Interviewer: The target is a DJ-1/PfpI family protein from Gammaproteobacteria: MKTILIIAPEGGMLLEATGIADIFTRANQLRPADAPEPHYQVTLATTQPHHVIHGASGFKLLAEHRLCDLAPHTPFDTIMVTGRGLTEEEGDQVAQWLSQAAPYARRVVSVCGGALLLTQAG

The starting binder is a nanobody, numbered sequentially along its chain: QVQLQESGGGLVQAGGSLRLSCAASGHTDGIRIMGWFRQAPGKEREFVGAISIRSGSTSYADSVKDRFTISRDNAKNTVYLEMNNLKPEDTAVYYCAAVKVIEEGGYIEGFDIYWGQGTQVTVSS

Where do they meet?

Designer: Mainly along a target helix spanning Glu88 to Tyr104. The nanobody's CDR3 covers a hydrophobic patch beside it, while its Arg32 and Arg54 pair with acidic target side chains. All structures and binding changes here are computed, with none confirmed by measurement.

Interviewer: The first trial puts tyrosine in place of the binder's Phe111. Does that improve the predicted fit?

Designer: No, predicted binding worsens sharply, and no reliable complex emerges. Phe111, in CDR3, lies against the target's Val81, Leu86, Gly91, Val94, Ala95 and Leu98. Tyrosine's hydroxyl probably finds neither room nor a hydrogen-bond partner in that nonpolar pocket.

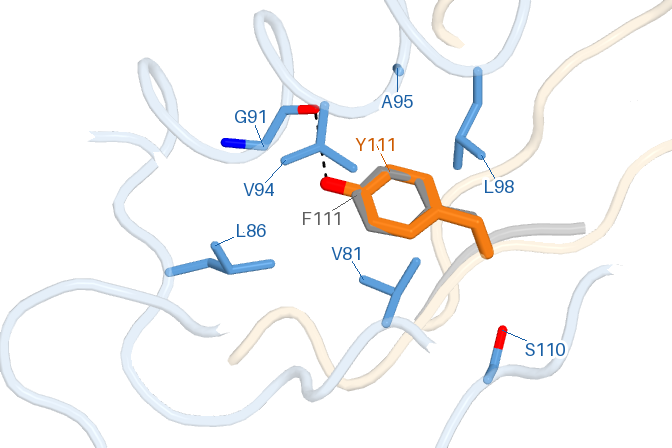
Tyrosine in place of Phe111 near the target's Val81, Val94 and Leu98, with the old side chain gray, the new orange and target residues blue. In every panel, a dashed line is a polar contact in that particular model; a bond that most other predictions lack is treated as absent in the text.

Interviewer: Compared with the start, does leucine in place of the binder's Ile33 improve modelled binding?

Designer: No, it declines steeply in the model. Ile33, in CDR1, rests on Ala95, Gln96 and Ser99 of the target helix, whereas the leucine version finds no convincing placement. The two are isomers, so shape may matter.

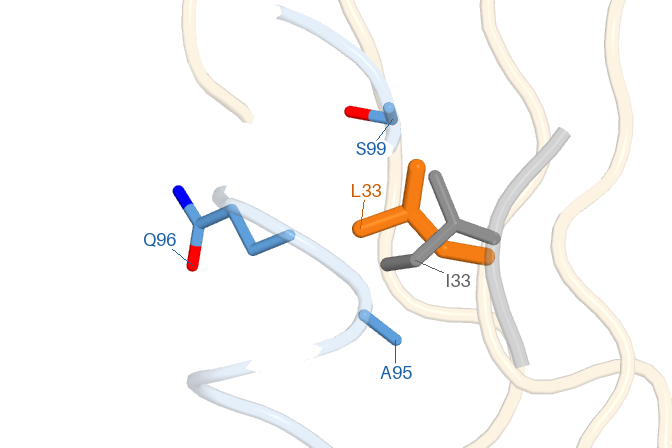
Leucine in place of Ile33, beside the target's Ala95, Gln96 and Ser99.

Interviewer: Is tyrosine in place of the binder's Ile108 expected to raise or lower affinity?

Designer: It is expected to lower it greatly. This CDR3 isoleucine touches the target's Leu86, Glu88 and Gly91, and with tyrosine the docking becomes uncertain. A long, rigid ring may not fit so near the helix backbone.

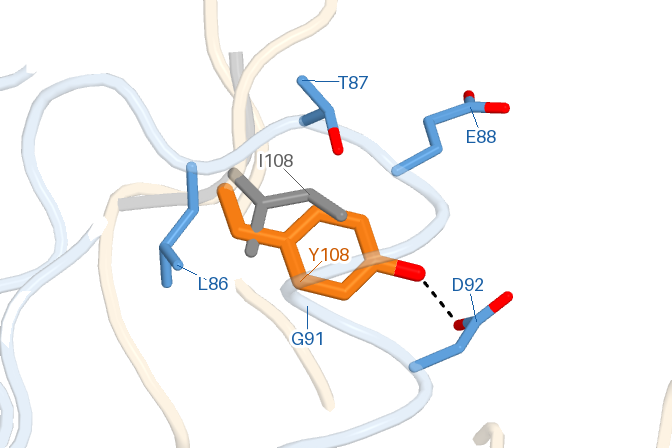
Tyrosine in place of Ile108, beside the target's Leu86, Glu88 and Gly91.

Interviewer: Can threonine in place of the binder's Ala50, with proline in place of Ile113, be regarded as beneficial?

Designer: Yes, the pair is predicted to help, and it becomes the working design. In CDR2, Ala50 only grazes the target, while threonine's hydroxyl hydrogen-bonds to the target's Gln96, which loses its bond to the binder's Ser59. In CDR3, Ile113 hardly reaches the target's Ala102, while proline packs against both Ala102 and Val108 and may stiffen the loop. Neither mutation can be credited separately.

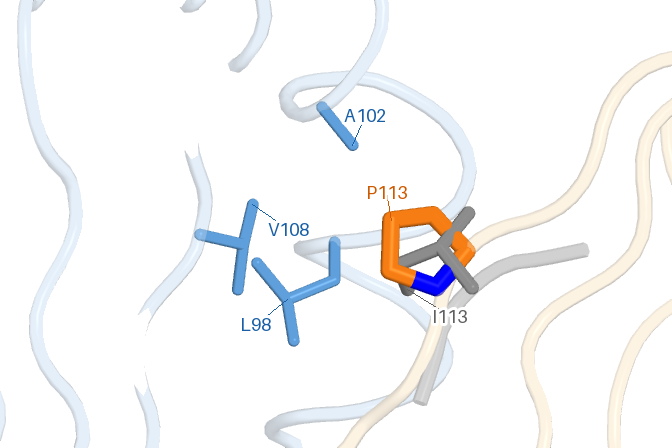
Proline in place of Ile113, near the target's Leu98, Ala102 and Val108.

Interviewer: Does aspartate in place of the binder's Arg32 improve complementarity?

Designer: No, predicted binding is far worse, with no trustworthy arrangement. This CDR1 arginine forms salt bridges with the target's Glu88 and Asp92 and hydrogen-bonds to the Glu88 backbone. Aspartate presumably turns that attraction into repulsion.

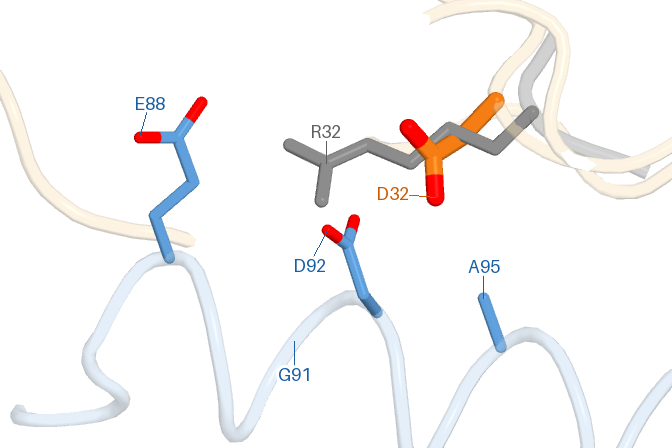
Aspartate in place of Arg32, near the target's Glu88 and Asp92.

Interviewer: With Thr50 and Pro113 present, does leucine in place of the binder's Ile33 improve on the working design?

Designer: No, modelled binding again falls heavily. Isoleucine still meets the target's Ala95, Gln96 and Ser99, and leucine again yields no dependable complex.

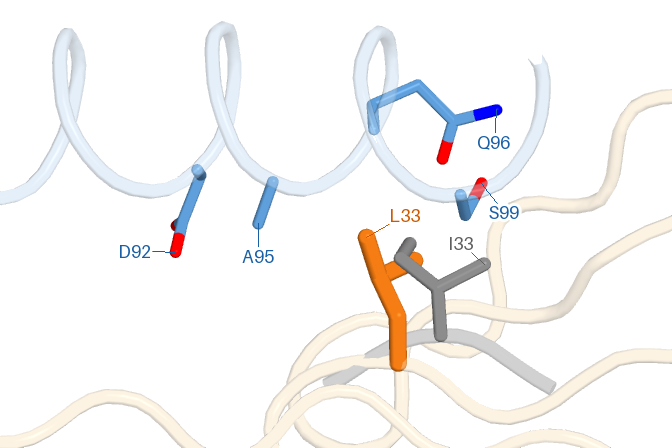
Leucine in place of Ile33, near the target's Asp92, Ala95, Gln96 and Ser99.

Interviewer: What is expected of phenylalanine in place of that same Ile33?

Designer: It is expected to enhance affinity, and it joins the working design. The ring meets the same three target residues, while the binder's framework contacts shift, with Phe47 gaining the target's Tyr104 and Phe37 losing it. A flat face may cover the helix better, but the contacts don't explain why leucine fares so differently.

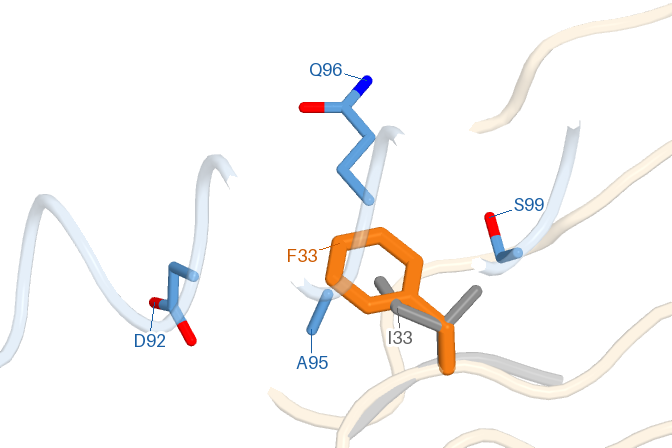
Phenylalanine in place of Ile33, beside the target's Ala95, Gln96 and Ser99.

Interviewer: Is alanine in place of the binder's Ser59 beneficial?

Designer: No, it is predicted to be inconsequential, so serine stays. By now this CDR2 residue only brushes the target's Gln96 and Gln100, and alanine still brushes Gln100. The hydroxyl apparently contributes little.

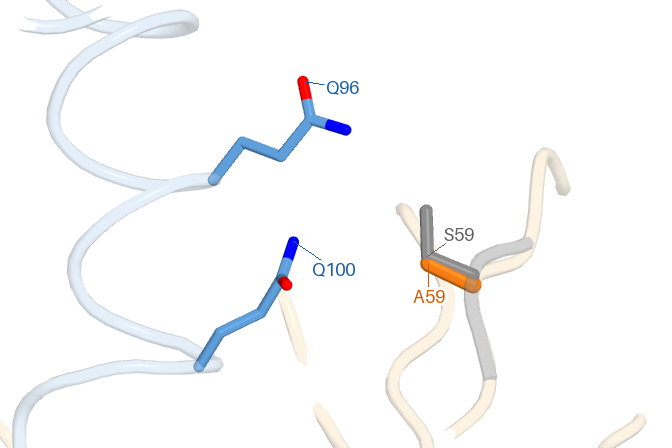
Alanine in place of Ser59, near the target's Gln96 and Gln100.

Interviewer: Does the fit improve with tyrosine in place of the binder's Val99 and lysine in place of Phe111?

Designer: No, predicted binding drops drastically, leaving no credible docking. Val99, in CDR3, sits against the target's Ala95, Leu98 and Ser99, where tyrosine could be crowded. Lysine would bring a charge into the hydrophobic pocket that Phe111 fills. Either could be responsible.

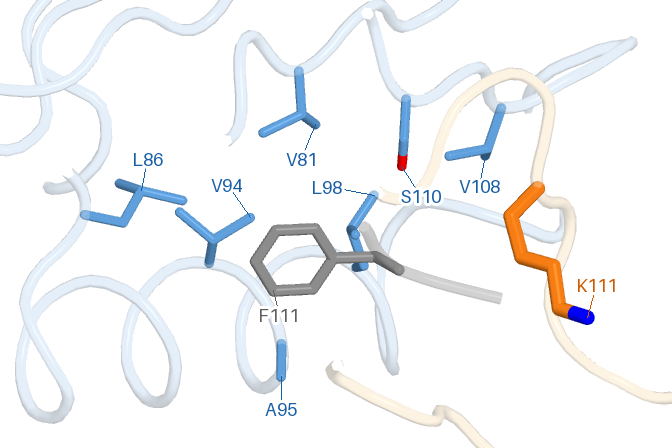
Lysine in place of Phe111, laid onto the earlier design's pose near the target's Val81, Val94 and Leu98.

Interviewer: Against the working design, does isoleucine in place of the binder's Phe111 improve binding?

Designer: Yes, the prediction improves, and isoleucine is carried forward. It gives up the target's Leu86 but keeps the other pocket contacts and a backbone hydrogen bond to the target's Ser110. The binder's neighbouring Asp112 also gains a bond to that serine. A smaller, still nonpolar side chain may let the loop settle better.

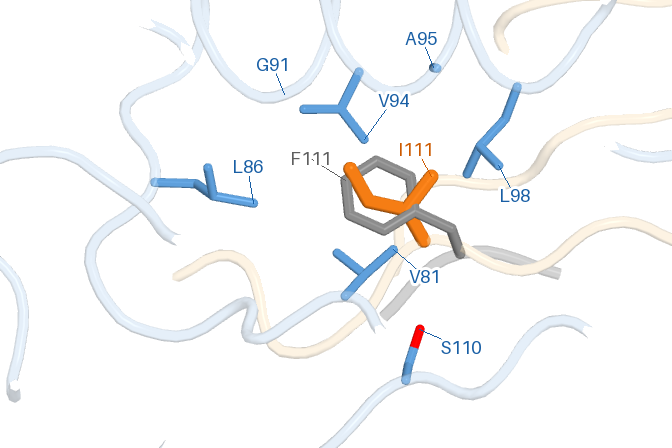
Isoleucine in place of Phe111, among the target's Val81, Val94, Leu98 and Ser110.

Interviewer: Should lysine in place of the binder's Arg54, with threonine in place of Ile111, enhance or reduce affinity?

Designer: The expectation is a large reduction, with no well-defined complex. Arg54, in CDR2, forms a salt bridge with the target's Glu88, and lysine keeps the charge but changes the geometry. Threonine puts a hydroxyl into the nonpolar pocket and fills less of it. I suspect the threonine, though this trial cannot separate them.

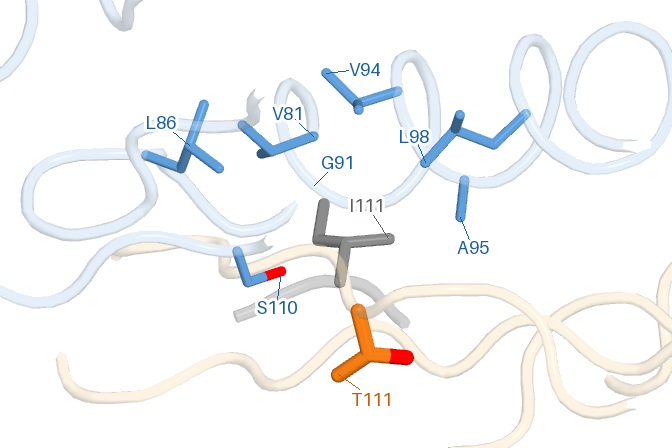
Threonine in place of Ile111, laid onto the earlier design's pose near the target's Val81, Val94 and Leu98.

Interviewer: Does glutamate in place of the binder's Tyr107 help engage the target?

Designer: No, it makes little predicted difference, and tyrosine is kept. The CDR3 ring leans on the target's Arg84, whereas glutamate makes no lasting contact despite its complementary charge. This position seems peripheral.

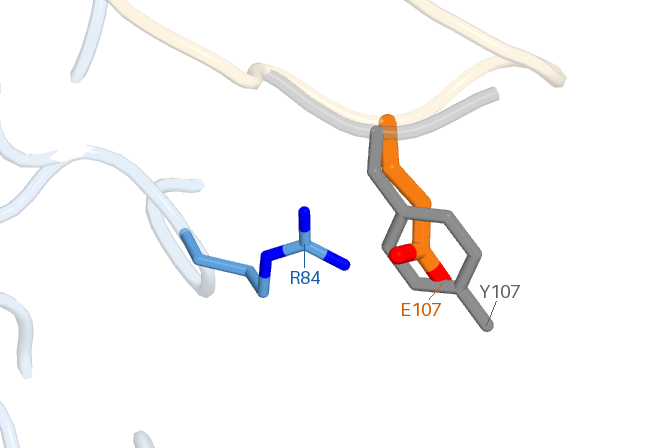
Glutamate in place of Tyr107, near the target's Arg84.

Interviewer: Does glycine in place of the binder's Phe33, with alanine in place of Thr50, improve complementarity?

Designer: No, computed binding is much poorer, and the placement becomes unreliable. Glycine removes the ring covering the target's Ala95, Gln96 and Ser99. Alanine removes the hydroxyl of Thr50, which now bonds to that same Ser99. Together they probably leave the helix poorly covered.

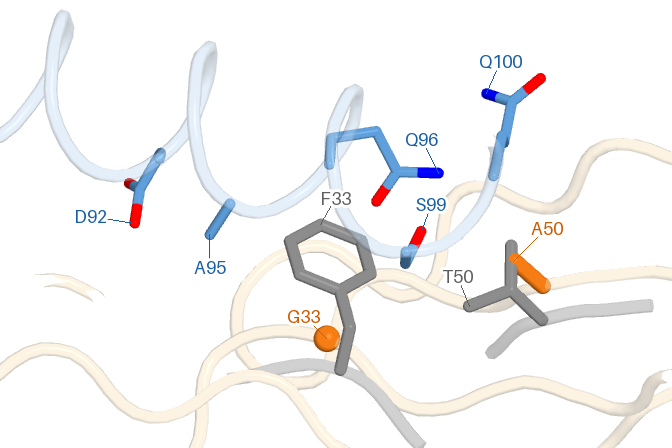
Glycine in place of Phe33 and alanine in place of Thr50, near the target's Ala95, Gln96 and Ser99.

Interviewer: How does proline in place of the binder's Arg54, with arginine in place of Gly110, compare with the working design?

Designer: Predicted binding declines severely. Proline loses the salt bridge to the target's Glu88. The new CDR3 arginine packs against the target's Ser110, which glycine scarcely reaches, but the binder's Arg32, Ile111 and Pro113 all lose contacts. The lost charge pair, a distorted loop or both could be the cause.

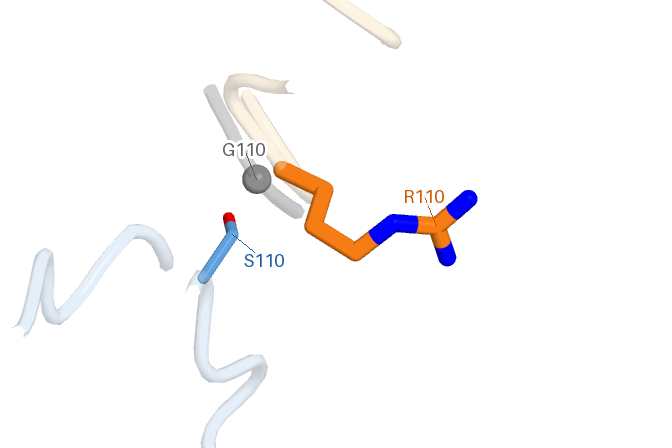
Arginine in place of Gly110, beside the target's Ser110.

Interviewer: Is tryptophan in place of the binder's Val99 expected to enhance or reduce affinity?

Designer: It is expected to reduce it greatly, and no convincing complex forms. Valine fits against the target's Ala95, Leu98 and Ser99, where the bulky indole probably lacks room. That is consistent with the earlier trial containing tyrosine here.

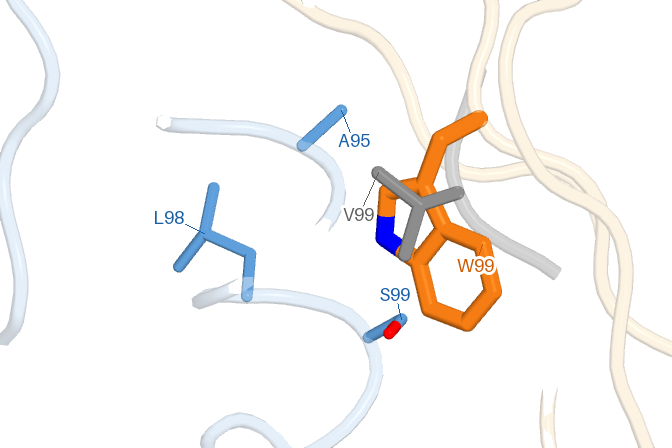
Tryptophan in place of Val99, beside the target's Ala95, Leu98 and Ser99.

Interviewer: Which design is best overall?

Designer: The one carrying Phe33, Thr50, Ile111 and Pro113, which has a confidently modelled interface and is predicted to bind far better than the start: QVQLQESGGGLVQAGGSLRLSCAASGHTDGIRFMGWFRQAPGKEREFVGTISIRSGSTSYADSVKDRFTISRDNAKNTVYLEMNNLKPEDTAVYYCAAVKVIEEGGYIEGIDPYWGQGTQVTVSS

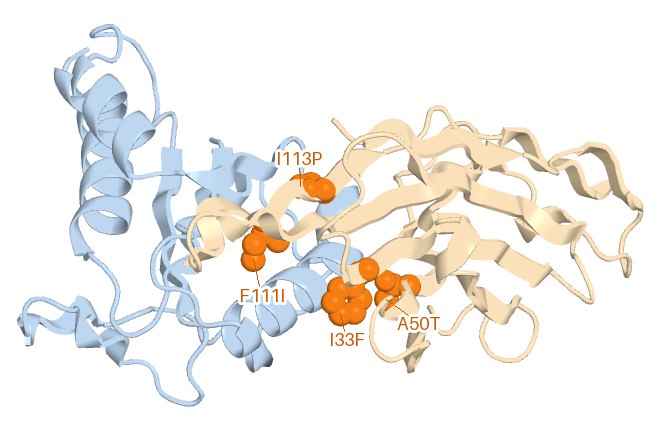
The final complex, with the target pale blue, the binder pale orange and side chains that differ from the start as orange spheres.

Interviewer: What does this target want from a binder?

Designer: The predictions favor nonpolar side chains of the appropriate shape along its helix. That means isoleucine at binder position 111, in the pocket around the target's Val81, Val94 and Leu98, with phenylalanine at 33 and a compact valine at 99 over the target's Ala95 and Ser99. Thr50 and Pro113 are favored as a pair. The target's acidic Glu88 and Asp92 call for the binder's Arg32, and probably Arg54, though that one changes only alongside other mutations. Binder positions 59 and 107 look more tolerant.

The predictions argue against polar or charged groups at 111, a negative charge at 32, leucine at 33, and large aromatic rings at 99 or 108.